The target is a 3D domain-containing protein from Listeria.

Target sequence: MQVNTEKINKTRDIKKSENSAENDWQTGEFTAYYPANNALQGGTVTAKGDNLCDSLYYHGYQIVAAPPEIPFDTILEIEVDGQVIKAIVRDRGGAIKGNKFDIAMSNKANAYEFGRKNGRWRIVE

Starting antibody Fv, numbered sequentially along each chain: VH: QVQLQQSGTELMRPGASVKISCKAFGYIFTRRSINWMKQRPGQGLDWIGYIIPKYGYATNNRKFKGKATLTVDRSSSTAYMELSSLTSEDSAVYYCARLKLLVRYFDYWGQGTLVTVSA VL: DIVLTQSPTYLAVSLGQRATISCRASESVSEGDYHWMHWYQQKPGQPPKLLIYRASNLASGIPARFSGSGSRTDFTLTINPVETDDVATYYCQQGYTNPLTFGSGTKLEIK

Co-folded model of the target and the binder:
């Protein structure tokens, strides 16, 4: 029975993130998604109403989906493959939980090339 | 001990501009945003926007676009807000405050700067 | 923008009694168990002081007679028992999405 362990770990993770979010990188898993108008991909509009066909960016920050314990409009730095992305939380996903994030990309080819990667993240705002 | 210290009272005429300072103490200035709030007498608080000192990037509430300009001087750990084209509607107490990341409440506030705009 | 409506605007309470202040959001500020609603106390000539964060968590140094509850769109701040030091204006604030917004305020007085 792992339900209580998962909830306890999730609660500890959010409290830990609150205390260390001021300056510390945390490990995470990153995938990519793209705007697609089909039932499997959920369409072109983010949870906050952004049209990804118009732009992958909101106020100059790249749009990402983040777990529900991270509020919308949070500014993140994401480090993967030796590059740092300035990101903003505008979206959610059913599989985007814990330390998992989904990065908005322009098309299927770019999203598939990105794949699934380990990296680091921290909150800036 | 974290502290935000704001500049003093400003008595201004319509059409002028004013620049308010907010000096940070007791923490690493570049690691936290500085937010600004407006409070008119006997009224609630309006969020003006924030600036991320590490980047020098500001995001304003659209309500204040063109009115408020947010900047920082990293070497002096000081944030600034400039209010342009002042009118009587700009008469208020202005606060700077530090956002508690993730939870998104304001954990430390400046003492406030009164701006009075009168002909 | 998420509009926060507080009620009542003015509240007069006898010493030792319970004060209850409501904050209603125009849209949910919650996801699951995470509630981004906060409460502040403001006395004249002072900046706001945090009382409660994420609906029900007591901020450091705040007396236990302050408590909060609620979820999604409906939140409550309770002061029990009310003391003379509690004369102030109380504000809710949502941290869920930009622009960050504050409630209209509730002024507490001792009758």
């Amino acid at each position: 029975m792992q339900v209580n362990t998962e909830k306890i770990n999730k609660t500890r993770d959010i409290k830990k993130s609150e205390n260390s979010a001021e300056n510390d990188w945390q490990t995470g898993e990153f995938t990519a998604y793209y705007p697609a108008n089909n039932a499997l991909q959920g369409g072109t509009v983010t949870a906050k109403g952004d049209n990804l066909c118009d732009s992958l960016y909101y106020h100059g920050y790249q749009i990402v989906a983040a777990p529900p314990e991270i509020p919308f409009d949070t500014i993140l730095e994401i480090e993967v493959d030796g590059q740092v992305i300035k990101a903003i939380v505008r979206d959610r996903g059913g599989a985007i939980k814990g330390n998992k994030f989904d990065i908005a990309m322009s098309n299927k080819a770019n999203a598939y090339e990105f794949g699934r990667k380990n990296g680091r993240w921290r909150i800036v705002e | 001990q974290v502290q935000l210290q704001q500049s003093g009272t400003e008595l201004m005429r319509p059409g002028a501009s004013v620049k308010i300072s907010c000096k940070a103490f007791g923490y690493i200035f570049t690691r936290r945003s500085i937010n600004w709030m407006k409070q008119r007498p006997g009224q609630g608080l309006d969020w003006i926007g924030y600036i991320i000192p590490k980047y020098g990037y500001a995001t304003n509430n659209r309500k204040f676009k063109g009115k408020a300009t947010l900047t920082v001087d990293r070497s002096s750990s000081t944030a600034y807000m400039e209010l342009s084209s002042l009118t009587s509607e700009d008469s208020a107490v202005y606060y700077c405050a530090r956002l508690k990341l993730l939870v998104r409440y304001f954990d430390y506030w400046g003492q406030g700067t009164l701006v009075t705009v009168s002909a | 923008d998420i509009v926060l409506t507080q009620s009542p605007t003015y509240l007069a309470v006898s010493l030792g009694q319970r004060a209850t202040i409501s904050c209603r959001a125009s849209e949910s500020v919650s996801e699951g168990d995470y509630h981004w609603m906060h409460w502040y106390q403001q006395k004249p000539g002072q900046p706001p002081k945090l009382l409660i964060y994420r609906a029900s968590n007591l901020a450091s140094g705040i007396p236990a007679r302050f408590s909060g509850s609620g979820s999604r769109t409906d939140f409550t701040l309770t002061i029990n028992p009310v003391e003379t030091d509690d004369v102030a204006t109380y504000y809710c604030q949502q941290g869920y999405t930009n622009p960050l917004t504050f409630g209209s305020g509730t002024k507490l007085e001792i009758k």

All structures and all gains or losses in binding are computed predictions, with no measurement behind them.

What happens with light G95E/N98S, where light Gly95 grazes target Pro71 and light Asn98 rests against target Asp73 with a backbone hydrogen bond?

The design comes out far behind the starting template in the prediction. It yields no reliable pose, so its contacts are unknown. Glutamate may be too bulky beside the proline, but either mutation could be responsible.

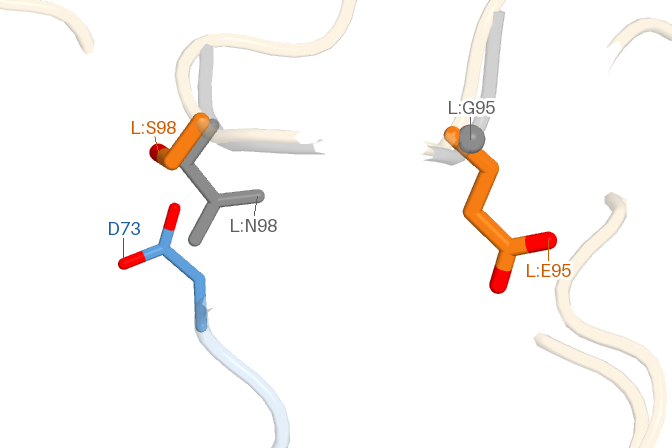
Light G95E/N98S is overlaid on the template's pose near target Asp73, with old side chains gray, new ones orange and target residues blue. Dashes in these pictures mark polar contacts in a single prediction; the text goes by what most predictions agree on, which may be fewer bonds.

How about heavy L101H with light W36V, given that the leucine lies against target Ile123 and Glu125, and the tryptophan against target Glu69 and Pro71?

This pair is expected to hurt badly. The antibody cannot be placed with confidence, perhaps because two nonpolar contacts are disturbed at once.

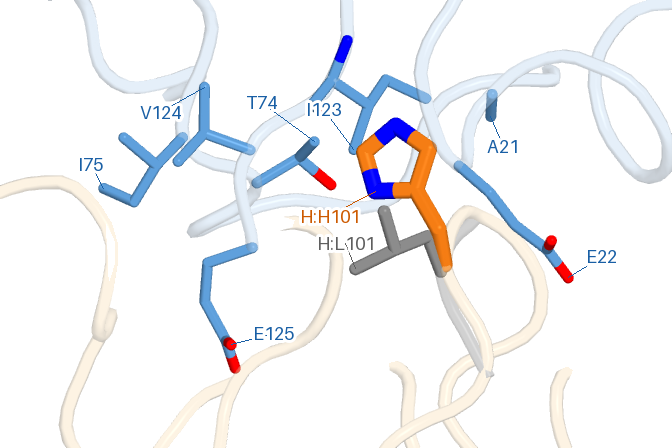
Heavy L101H is overlaid on the template's pose near target Ile123, Val124 and Glu125.

What if that leucine changes through heavy L101F, while light E31D shortens a glutamate that touches target Pro68 and forms a salt bridge with target Arg92?

The prediction puts this design far behind, without a trustworthy pose. A rigid ring may fit poorly where leucine sat, though the two effects cannot be separated.

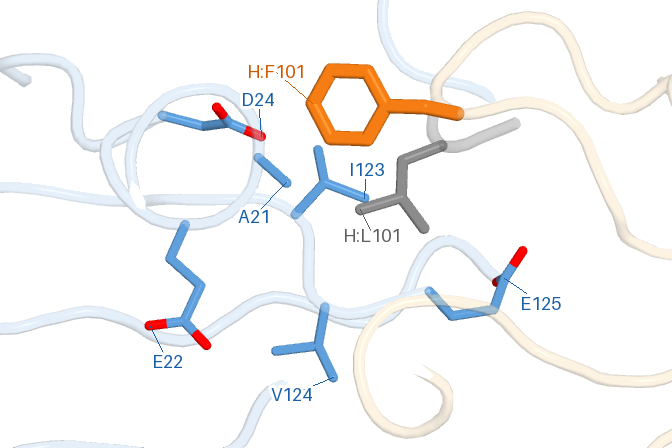
Heavy L101F is shown with target Asp24, Ile123 and Glu125.

How does light W36V, replacing the ring on target Glu69 and Pro71, fare with heavy T59Q, at a threonine that only brushes target His59?

It comes out far behind in the prediction, and no dependable pose emerges. Losing the tryptophan is a plausible cause, since both designs lacking it fare poorly.

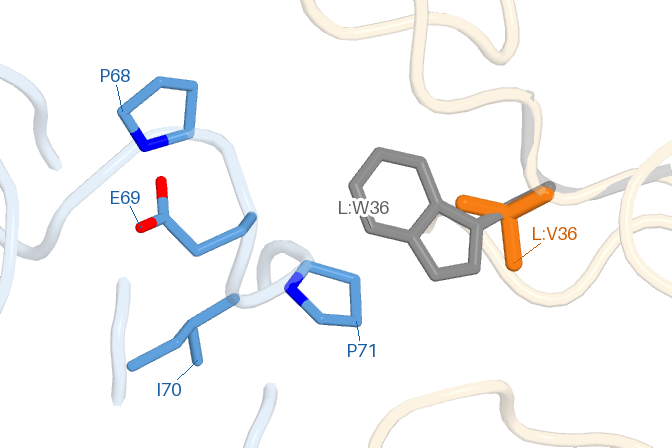
Light W36V is overlaid on the template's pose beside target Pro68 through Pro71.

What does heavy L101Y/L102A do, when both leucines touch target Ile123, the first also meeting target Glu125 and the second target Ile70?

It is expected to hurt greatly. The tyrosine keeps only target Ile123, and the alanine just skims the surface. Heavy Tyr55 also leaves target Val124, and light Tyr96 loses its backbone hydrogen bond to target Phe72, suggesting that the altered loop shifts the wider interface.

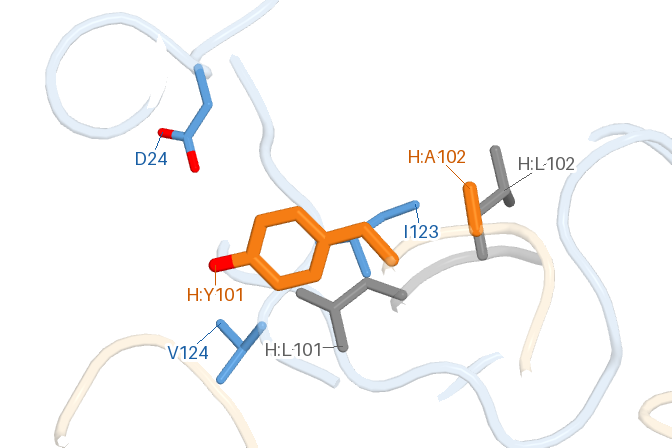
Heavy L101Y/L102A appears near target Asp24, Ile123 and Val124, with the template overlaid on the new pose.

What about light W36M alone, at the tryptophan covering target Glu69 and Pro71?

This design falls far behind in the prediction and has no reliable pose. Here the loss belongs to one position. Aromatic rings stack well against proline, and a flexible methionine probably cannot replace that broad face.

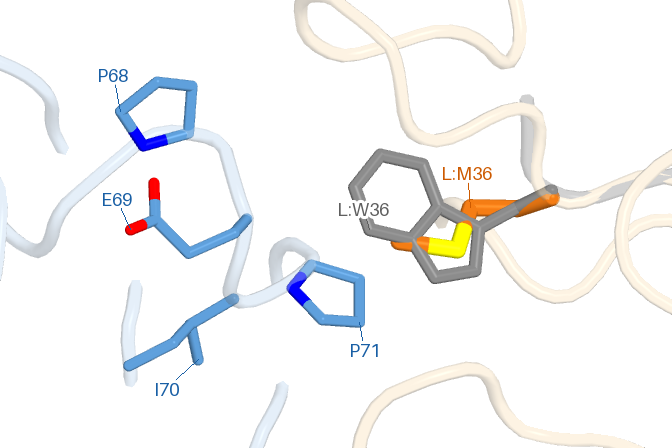
Light W36M is overlaid on the template's pose beside target Pro68 through Pro71.

Where does light E31D/D33E lead, changing both the partner of target Arg92 and an aspartate with no lasting target contact?

The swap is expected to hurt severely. Both charges are preserved, and there is no credible pose to explain the result.

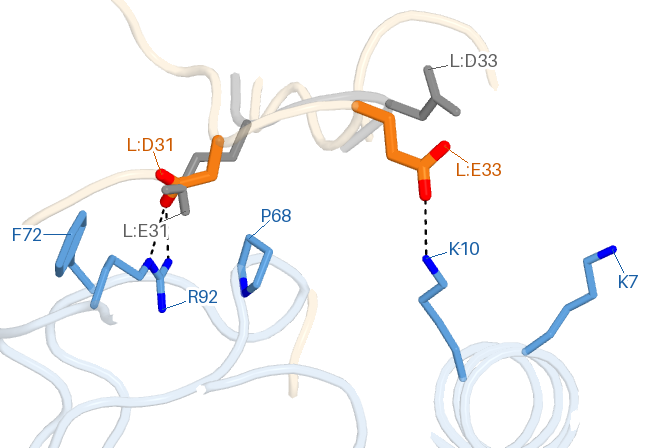
Light E31D/D33E is shown with target Lys7, Lys10, Pro68 and Arg92.

What comes of heavy Y50R with light E31L, replacing a tyrosine against target Glu125 and the glutamate paired with target Arg92?

The design comes out behind in the prediction. The new arginine forms a salt bridge with target Glu125, while the leucine touches target Pro68 and Glu69 but cannot pair with Arg92. Losing that bridge, along with the backbone bond from light Tyr96 to target Phe72, may outweigh the gain.

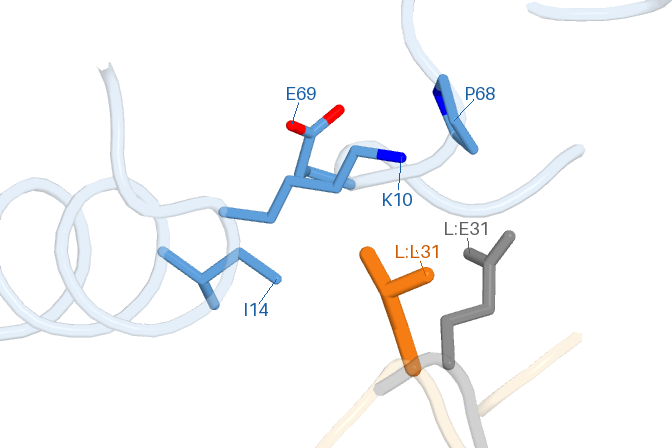
Light E31L appears near target Pro68 and Glu69, with the template overlaid on the new pose.

How does light R54W do, at an arginine with no steady hold on the target?

It is expected to hurt. The tryptophan reaches target Ile14, and heavy Lys100 now meets target Glu18. These added contacts do not explain the setback.

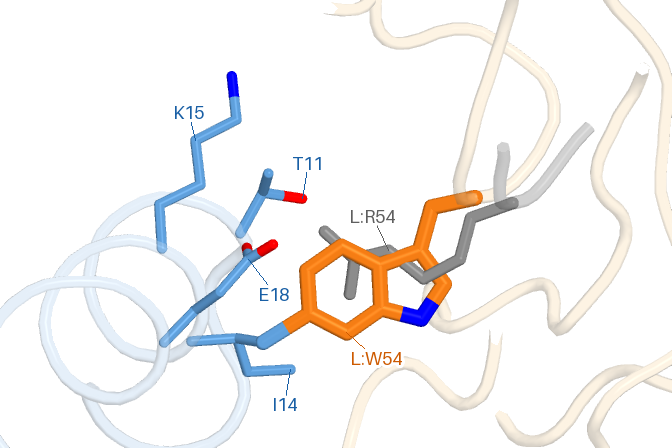
Light R54W is shown with target Thr11, Ile14, Lys15 and Glu18.

What follows from heavy R31G/L102V, where the arginine leans on target Asn23 and the leucine on target Ile70 and Ile123?

In the prediction it lands behind, so the starting antibody remains the template. The glycine hardly reaches the target, the valine keeps only target Ile123, and heavy Tyr55 leaves target Val124. Losing the arginine's contact may matter, but neither mutation is isolated.

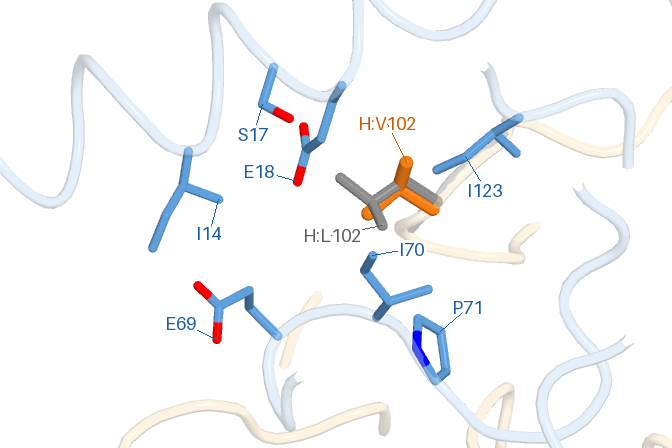
Heavy L102V is shown with target Glu69, Ile70, Pro71 and Ile123.

And light E31D/N98T, at the residues engaging target Arg92 and Asp73, respectively?

The pair is expected to hurt. The aspartate keeps the salt bridge, and the threonine preserves the old contacts while adding a hydrogen bond to target Asp73. The contacts offer no clear reason for the loss.

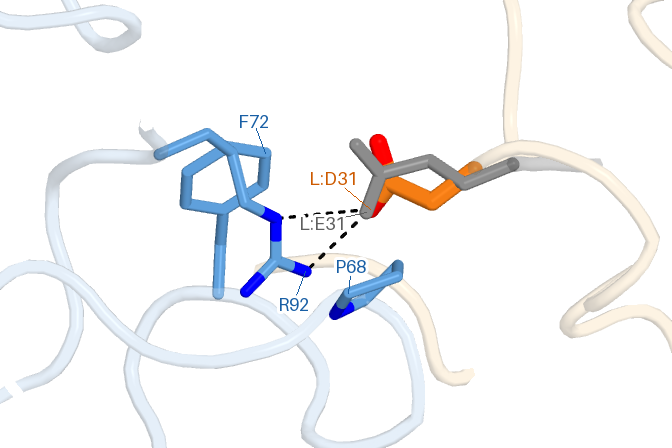
Light E31D is shown with target Pro68, Phe72 and Arg92.

What happens when heavy L102G removes the side chain lying against target Ile70 and Ile123?

The design comes out ahead in the prediction and becomes the template. The glycine only grazes target Glu69, Pro71 and Ile123, while heavy Arg104 gains contact with target Asp73 and heavy Tyr55 leaves target Val124. Glycine may let the loop settle into a shape less accessible to leucine, valine or alanine.

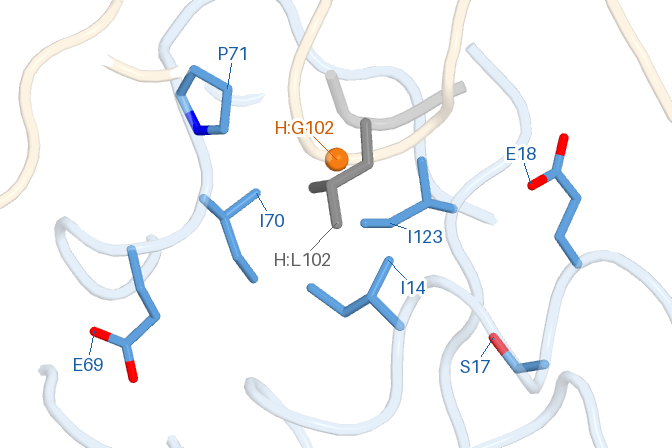
Heavy L102G is shown with target Glu69, Ile70, Pro71 and Ile123.

How about heavy Y57M with light E31D, where the template's tyrosine touches target Tyr61 and its glutamate meets target Pro68 and Arg92?

Together they are expected to help, and both join the template. Each new residue keeps the same partners, so the contacts leave the gain unexplained. Since light E31D also appears in designs that fall behind, the benefit may come from the methionine or depend on the altered template.

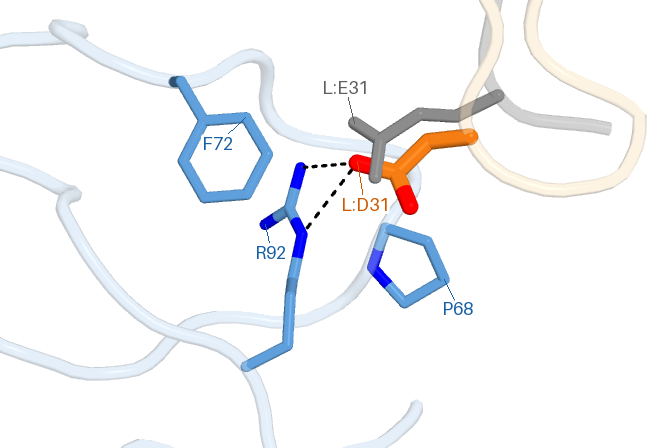
Light E31D is drawn beside target Pro68, Phe72 and Arg92.

What does heavy L101K/V103L bring, changing the leucine on target Ile123 and Glu125 and a valine with no stable target contact?

The prediction places it ahead, making it the new template. The lysine retains both contacts, adds a salt bridge to target Asp24 and hydrogen-bonds to the backbone of target Ile123. Heavy Leu103 finds no steady partner. Elsewhere, heavy Arg104 gains a hydrogen bond to the backbone of target Phe72, while heavy Ser33 loses one to target Glu125. Lysine's nonpolar stem and positive tip plausibly suit this acidic patch, although it is not tested alone.

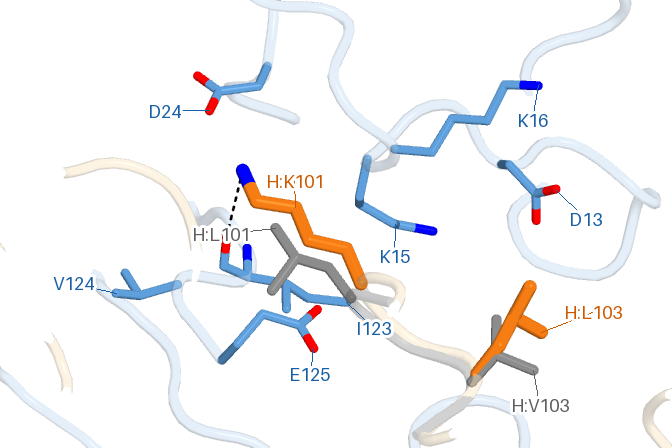
Heavy L101K/V103L is shown with target Asp24, Ile123 and Glu125.

What about light Y34S/G95S, where the tyrosine spans target Asn9, Pro68 and Glu69 and the glycine brushes target Pro71?

This is expected to hurt substantially, and the template stays. Light Ser34 scarcely reaches target Pro68 and Glu69, and light Ser95 adds no firm contact. A small side chain probably cannot cover the surface that the ring did, though losing glycine may also contribute.

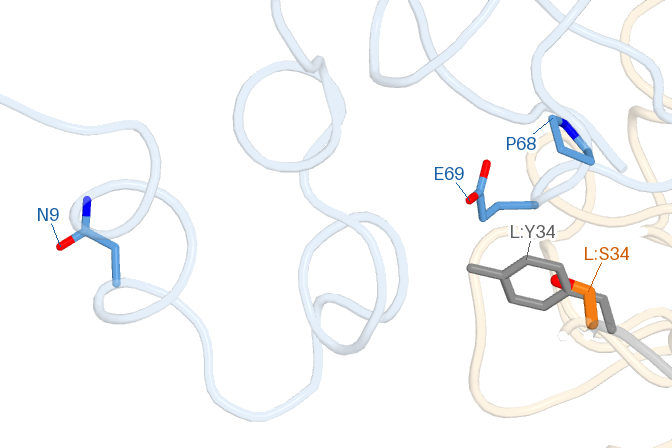
Light Y34S is shown with target Asn9, Pro68 and Glu69.

How does heavy K100Y fare with light G95T, when the template's lysine only skims target Glu125 and its glycine target Pro71?

It comes out behind in the prediction. The tyrosine rests against target Asp13 and hydrogen-bonds to it, while the threonine makes only slight contact with target Pro71. These contacts do not explain the loss, though the light-chain loop may need glycine's flexibility.

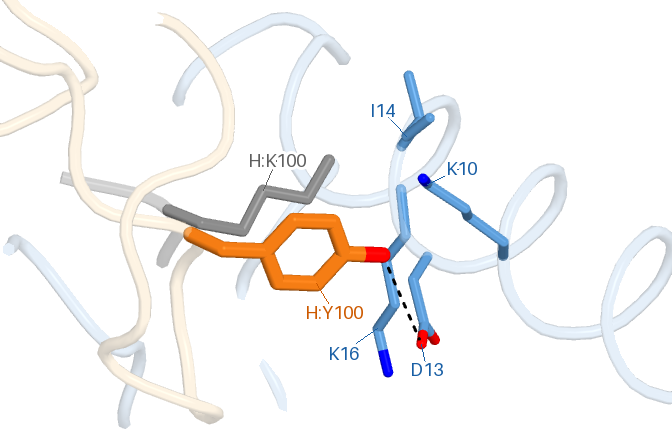
Heavy K100Y is shown with target Lys10, Asp13, Ile14 and Lys16.

Which design is best overall?

The one carrying heavy Y57M/L101K/L102G/V103L and light E31D, which comes out far ahead of the start in the prediction.

Its sequence: VH: QVQLQQSGTELMRPGASVKISCKAFGYIFTRRSINWMKQRPGQGLDWIGYIIPKYGMATNNRKFKGKATLTVDRSSSTAYMELSSLTSEDSAVYYCARLKKGLRYFDYWGQGTLVTVSA VL: DIVLTQSPTYLAVSLGQRATISCRASESVSDGDYHWMHWYQQKPGQPPKLLIYRASNLASGIPARFSGSGSRTDFTLTINPVETDDVATYYCQQGYTNPLTFGSGTKLEIK

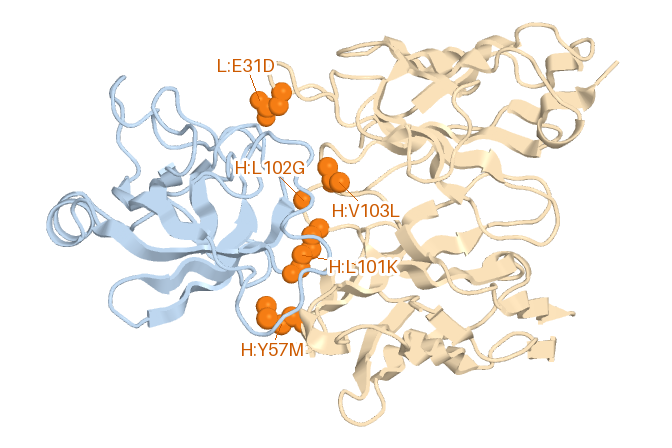
The final complex shows the target in pale blue and the binder in pale orange, with side chains that differ from the start as orange spheres.

What does this target want from a binder?

The predictions favor aromatic cover over target Pro68, Glu69 and Pro71, supplied by light Trp36 and Tyr34, with the clearest evidence for the tryptophan. Nearby, they favor an acid at light position 31 facing target Arg92. Light Thr97 and Asn98 hydrogen-bond to target Asp73, while light Tyr96 and heavy Arg104 engage target Phe72.

In the heavy chain, they favor a long, positive side chain at position 101, reaching target Asp24 and Ile123, next to a glycine at 102. Heavy Lys54 and Tyr55 supply a salt bridge and a hydrogen bond to target Glu77, and heavy Met57 offers a nonpolar surface to target Tyr61.

The predictions argue against shrinking light Trp36 or putting tryptophan at light position 54. More tentatively, because these mutations come in pairs, they disfavor rings at heavy position 101, a small residue at light 34 and replacing light Gly95. Extra contacts alone do not ensure better predicted binding.